Our target is a DUF4157 domain-containing protein from Cytophagales, and the sequence here may be just one domain of it: MKFKGFLLNVSFLWVEGMAFFPFILLRHKSPDRFLLNHERIHLKQQLELGLILFYIWYLTEYLIRLARYRKHYLAYLHISFEKEAYQNQGDLDYLKTRTFWAFWKYL

The site is an exposed strand edge beside a patch rich in phenylalanine, bordered by helices and loops that carry several lysines and arginines. We started from this 74-residue minibinder: SLSAALFFIQLQIAAIEALGYDDDESAEVLEESIEAAADDGDPNAAIFLSFLRNGEIEIEFIDPDEFDEEEENQ

Here is the predicted structure of the unmutated complex.
Amino acid sequence: MKFKGFLLNVSFLWVEGMAFFPFILLRHKSPDRFLLNHERIHLKQQLELGLILFYIWYLTEYLIRLARYRKHYLAYLHISFEKEAYQNQGDLDYLKTRTFWAFWKYL
Amino acid sequence: SLSAALFFIQLQIAAIEALGYDDDESAEVLEESIEAAADDGDPNAAIFLSFLRNGEIEIEFIDPDEFDEEEENQ
């Protein structure tokens, strides 16, 4: 499946990368290819749910995990969207075989 | 704010429309849309445009096969 989008190099970005369909925002101009793949997985998640529902779901999961673990980094790592992206970012062909709503398996 | 949220939606729509152009032209079309909104008086577009002009934000088109291009590059 083809996806086209835009890369925004944002020098003042507070994170290394983030996804905002159809944009990938990056702090540095020469990103690691696994970082790019990570963010492309997020773009697919956003396409499936719609941007608004994606971020509502993301925030809700974050708050649930934060209440459980009481540490921001642990909460972040346990969000289903992030678990999917981190576990598969090393497979550059992942999106070619990714199933619809694949993040569901990482809840 | 509401005005910022509307600008991001507008930017999102403009980006989707720009993706309908040739890959070489898509980023320019998006930039022209931002310029037009700033000319119409949208303050958020003007701020975004100022970041583009001073180099703090750069726009590039992403080819979905970008990772494969290095391997196929002659």

All the structures and binding effects here were computed, and none was measured.

In the starting model, the binder's strand paired with the target's edge through backbone hydrogen bonds to G5, L7 and N9. Its first two helices covered the target's F6, F21, P22 and F23, its third helix met the target's F12, and an acidic tail trailed past the target's helices. Each variant was built on the best design so far, which I'll call the incumbent.

Applied to the binder's strand, E60K was predicted to be neutral for binding. Glutamate and lysine made the same backbone hydrogen bond with the target's L7. That bond needs no particular side chain, which probably explains why the charge could be reversed. The incumbent stayed, as it did after any tie.

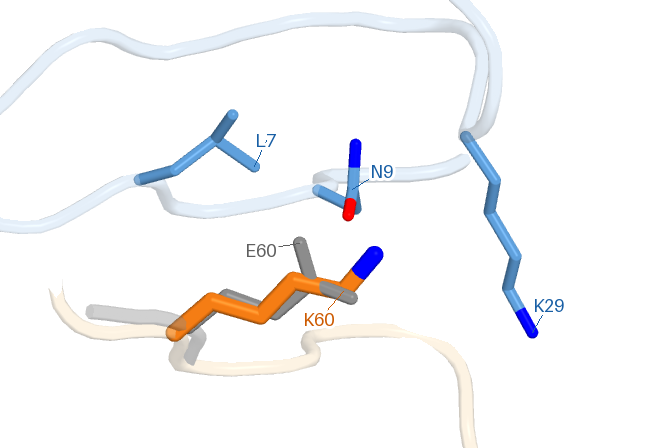
E60K is shown with the old side chain in gray, the new one in orange, and the target's L7, N9 and K29 in blue. Only one of the repeated predictions is pictured each time, with dashes for its possible hydrogen bonds; the discussion ignores those that don't recur across predictions.

With L19D, in the first helix, the binder underperformed the incumbent in the prediction. Leucine had rested against the target's K4, G5, F6 and P22, whereas the aspartate variant could not be placed reliably. Burying a carboxylate beside phenylalanine and proline was probably too costly, even with a lysine nearby.

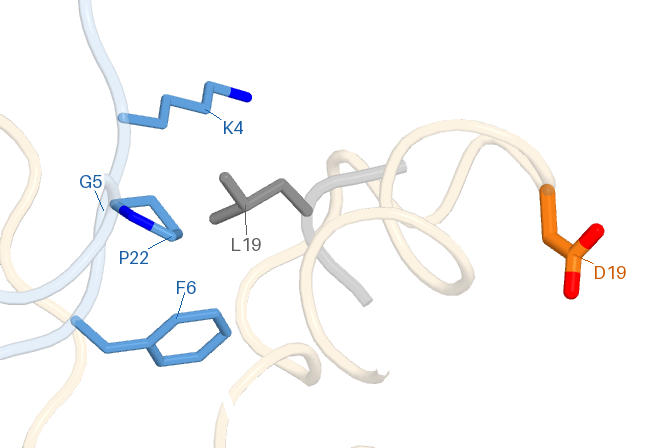
The L19D variant is laid onto the earlier design's pose, beside the target's K4, G5, F6 and P22.

Carrying L30K in the second helix, the binder was expected to bind worse than the incumbent. Leucine had touched the target's F6 and F23, and with lysine no trustworthy binding arrangement emerged. I would infer that this aromatic patch prefers a nonpolar partner.

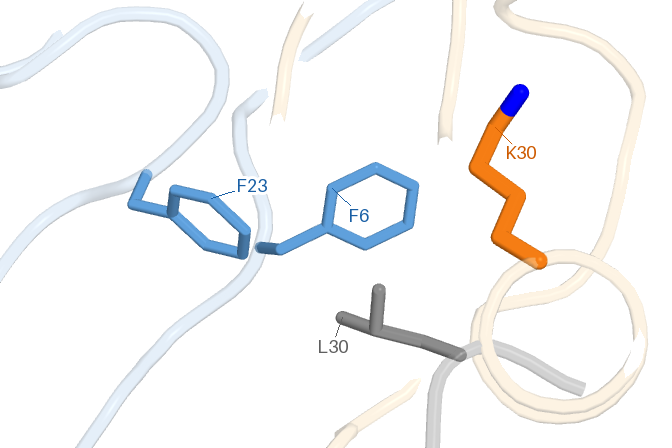
L30K appears with the target's F6 and F23.

F51Y, in the third helix, was predicted to leave binding about the same. Either ring lay against the target's F12, so the added hydroxyl seemed to be tolerated without offering anything useful.

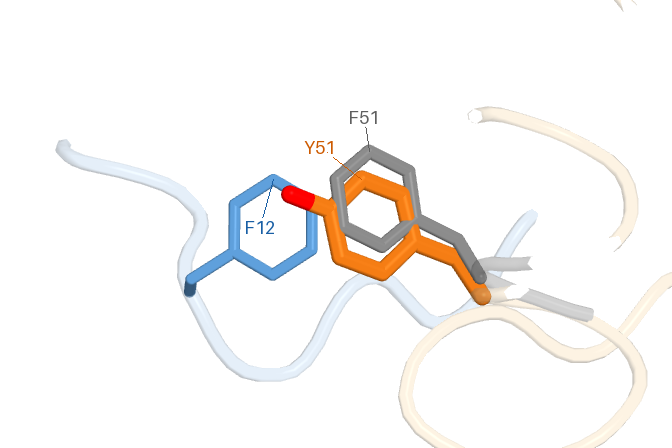
F51Y is drawn beside the target's F12.

When I16E was assessed, the modelled binder performed like the incumbent. Isoleucine had reached from the first helix to the target's F21 and P22. Glutamate kept only F21, and the binder's Q12 lost its hydrogen bond to that residue's backbone. Perhaps this position lies near enough to the rim for a charge to reach water.

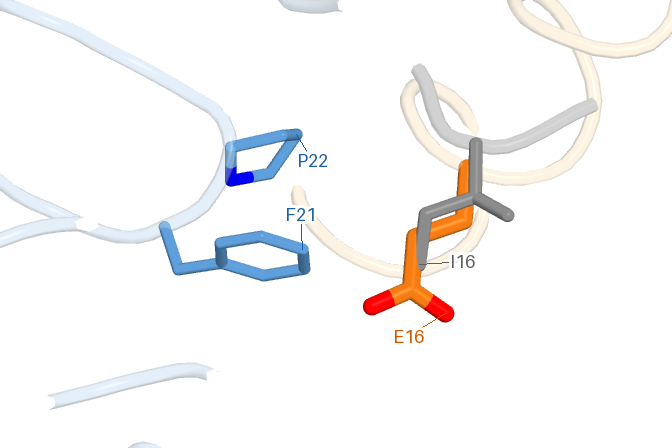
I16E is shown with the target's F21 and P22.

With E58G in its strand, the binder was expected to bind about as well as the incumbent. The salt bridge to the target's K29 disappeared, while the backbone hydrogen bond with the target's N9 survived. Here too, the main chain seemed to matter more than the side chain.

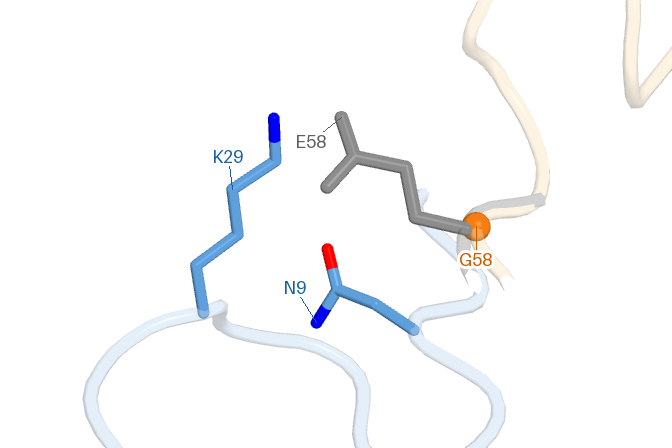
E58G appears beside the target's N9 and K29.

F48N, in the third helix, was predicted to be detrimental to binding. This phenylalanine had no consistent contact with the target, yet replacing it left the binder's placement uncertain. Interface contacts don't explain that, though the ring may have supported the binder's own core.

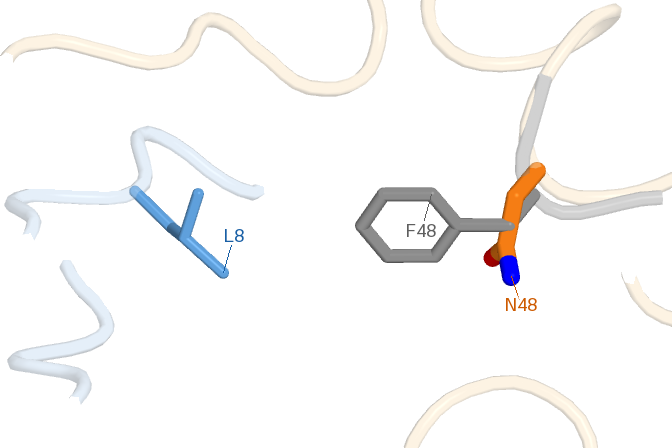
F48N is drawn with the target's L8.

Back on the strand, E60R performed like the incumbent in the calculation. Arginine kept the backbone hydrogen bond with the target's L7 and also leaned against that leucine, to no evident benefit. Glutamate, lysine and arginine thus looked interchangeable here, and the starting design remained the incumbent.

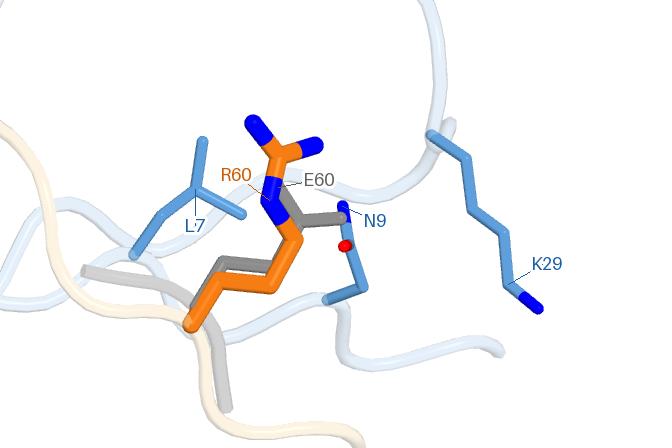
E60R is shown with the target's L7, N9 and K29.

Carrying both P64I and E72L in its tail, the binder was predicted to bind better, and it became the incumbent. Proline had touched only the target's F3. Isoleucine made a backbone hydrogen bond with F3, nestled among the target's F3, K4, G5, R40 and L43, and gained another hydrogen bond to R40. Nearby, the binder's D63 formed a salt bridge with the target's K2, and its D65 hydrogen-bonded to the target's F3 backbone.

Unlike proline, isoleucine has a backbone NH to donate, so it plausibly extended the strand pairing. Position 72 made no lasting contact before or after, but neither mutation was tested alone, so the credit belongs to the pair.

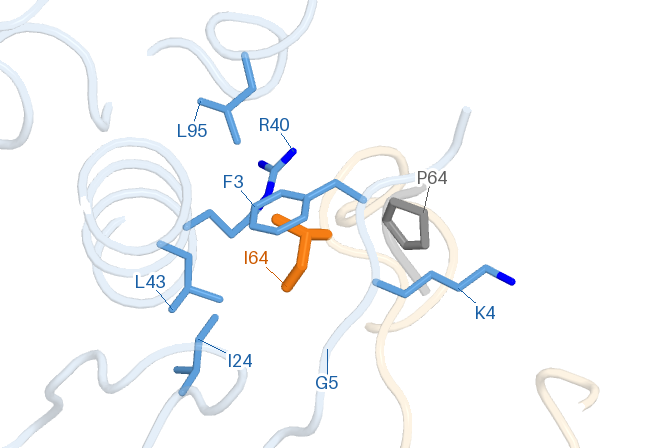
P64I appears among the target's F3, K4, G5, R40 and L43.

Applied to this new incumbent, the strand mutation I62F was predicted to be neutral and was not kept. The backbone hydrogen bond with the target's G5 persisted, as did contact with its F6 and L7. The ring gave up packing against G5 and reached the target's L36 and R40, while the binder's F8 met the target's F20. These changes apparently balanced out.

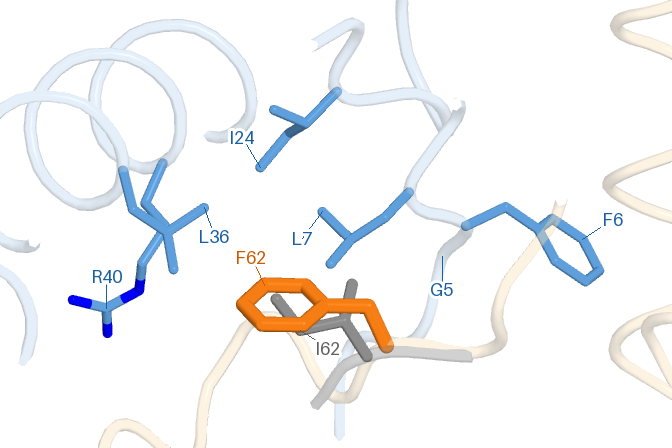
I62F is drawn with the target's G5, F6, L7, L36 and R40.

With A18L in the first helix, the modelled binder outperformed the incumbent and replaced it. Alanine already touched the target's F6, and the larger leucine probably covered that ring more fully. The surroundings shifted too: the binder's F61 took over from its I59 against F6, its Q12 reached the target's F23, and the salt bridge to the target's K4 passed from the binder's D23 to D22.

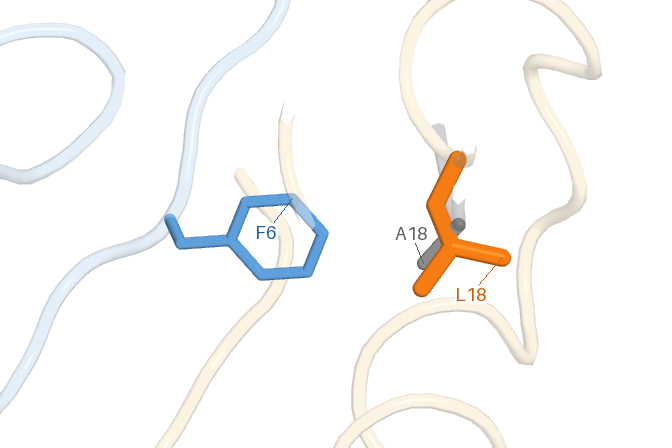
A18L is shown beside the target's F6.

Carrying I62Y, the binder was expected to bind far worse than the incumbent. Both residues hydrogen-bonded with the target's G5 backbone and touched its L7, so the contacts don't account for the drop. One possibility is that a bulky ring with a polar tip fitted poorly here.

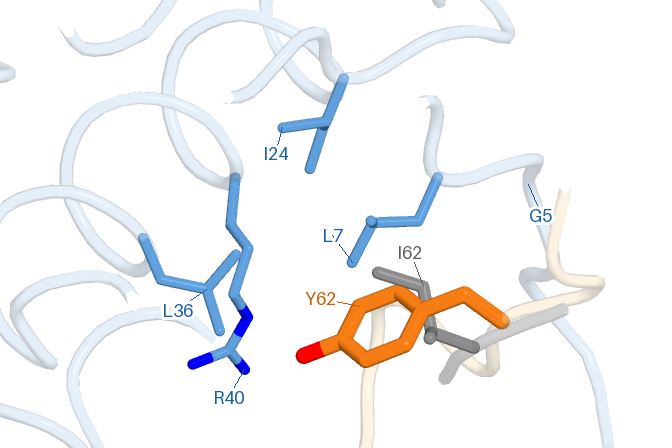
I62Y appears with the target's G5, L7, I24, L36 and R40.

Out in the tail, E71L was predicted to be beneficial and was carried forward. Glutamate had only grazed the target's L36, whereas leucine settled against it. The binder's D65 and L72 gained hydrogen bonds to the target's R40 and S30, respectively, and its Q74 reached the target's K29. A nonpolar contact between the leucines may have anchored the rest of the tail.

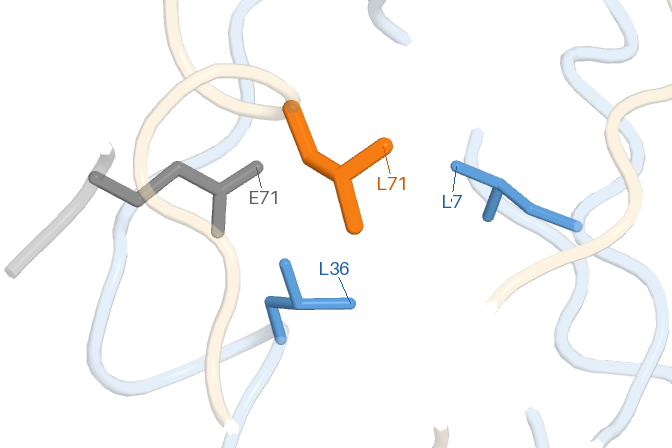
E71L is shown near the target's L7 and L36, with the old binder laid onto the new pose.

When E60K and I62F were assessed together, the binder underperformed the incumbent in the prediction. Both positions kept their backbone hydrogen bonds, and phenylalanine spread beyond the target's L7 to its G5, F6 and I24. The tail gained salt bridges to the target's K96 and R33 but lost one to K2, and the binder's I64 traded packing against the target's R40 for K44. This variant alone could not tell us which mutation was responsible.

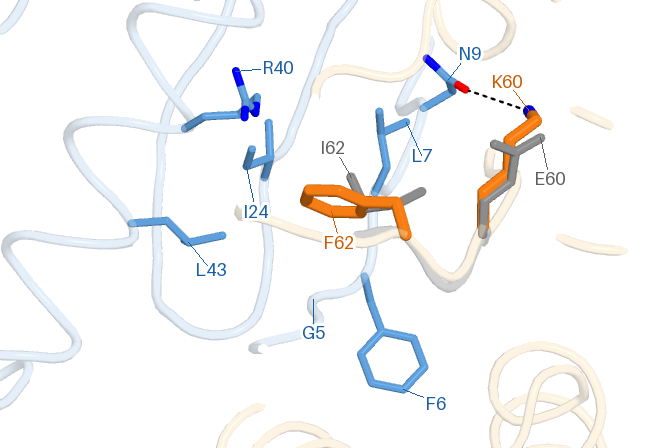
I62F and E60K are drawn with the target's G5, F6, L7, N9 and I24.

With F61S in the strand and I64L just beyond it, the binder was expected to bind far worse. Phenylalanine had lain against the target's K4 and F6, while serine scarcely reached its G5 and F6. Leucine preserved most of isoleucine's contacts but no longer pressed against the target's R40, and the binder's D65 lost its bonds to the target's R40 and K44. The missing ring, the altered branching or both could have been to blame.

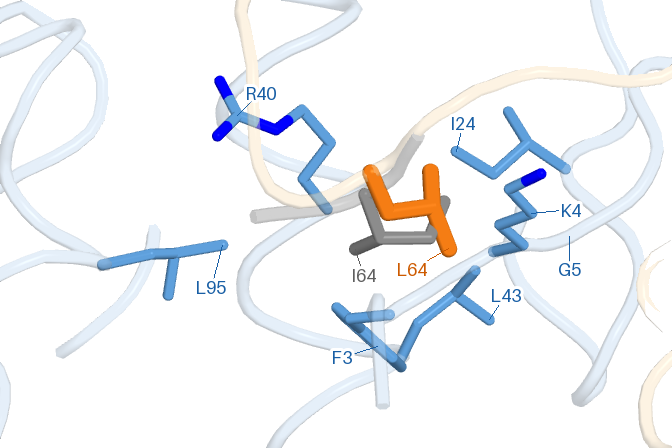
I64L appears among the target's F3, K4, G5, R40 and L43.

Applied alone to the current incumbent, I62F was predicted to be detrimental. Again the ring added contacts with the target's G5, F6 and I24, and again the binder's I64 shifted from the target's R40 to K44. So E60K was not needed for a loss. Remember that I62F had been neutral before A18L and E71L arrived, which suggests that the interface had since become less able to accommodate a ring.

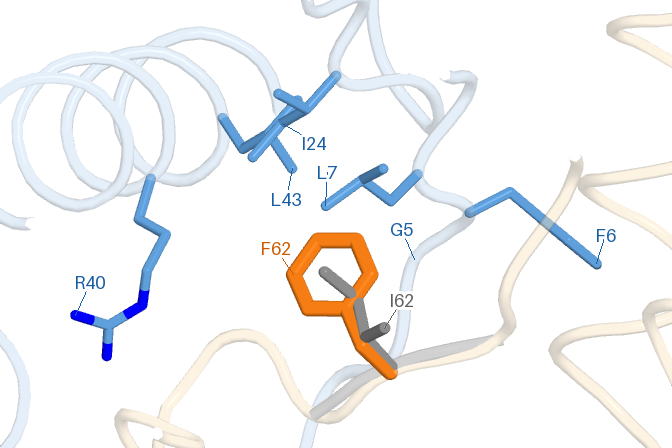
I62F is shown with the target's G5, F6, L7, I24, R40 and L43.

The best design overall carried A18L, P64I, E71L and E72L. It had a confidently modelled interface and was predicted to bind far better than the starting design: SLSAALFFIQLQIAAIELLGYDDDESAEVLEESIEAAADDGDPNAAIFLSFLRNGEIEIEFIDIDEFDEELLNQ

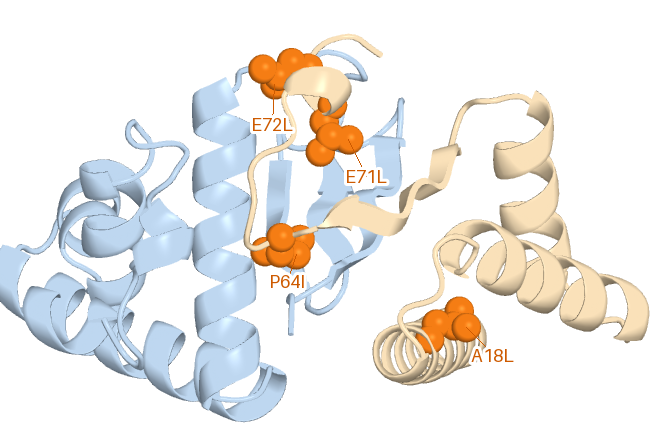
The whole final complex shows the target in pale blue and the binder in pale orange, with side chains that differ from the start as orange spheres.

So what does this target want from a binder? The predictions favored a strand paired along its exposed edge, with backbone hydrogen bonds running from the target's S11 to F3. They favored nonpolar cover for the target's F6 and F23 patch, including leucines at binder positions 18, 19 and 30. The best design also kept F61, set isoleucines at 62 and 64, and laid L71 against the target's L36, although the evidence for binder positions 61, 64 and 72 came only from paired mutations.

Binder positions 16, 51, 58 and 60 tolerated the substitutions tried. The predictions argued against a charge at 19 or 30, a small polar residue in place of F48, the combination of F61S and I64L, and an aromatic ring at 62, where phenylalanine at best matched isoleucine and tyrosine fell far short.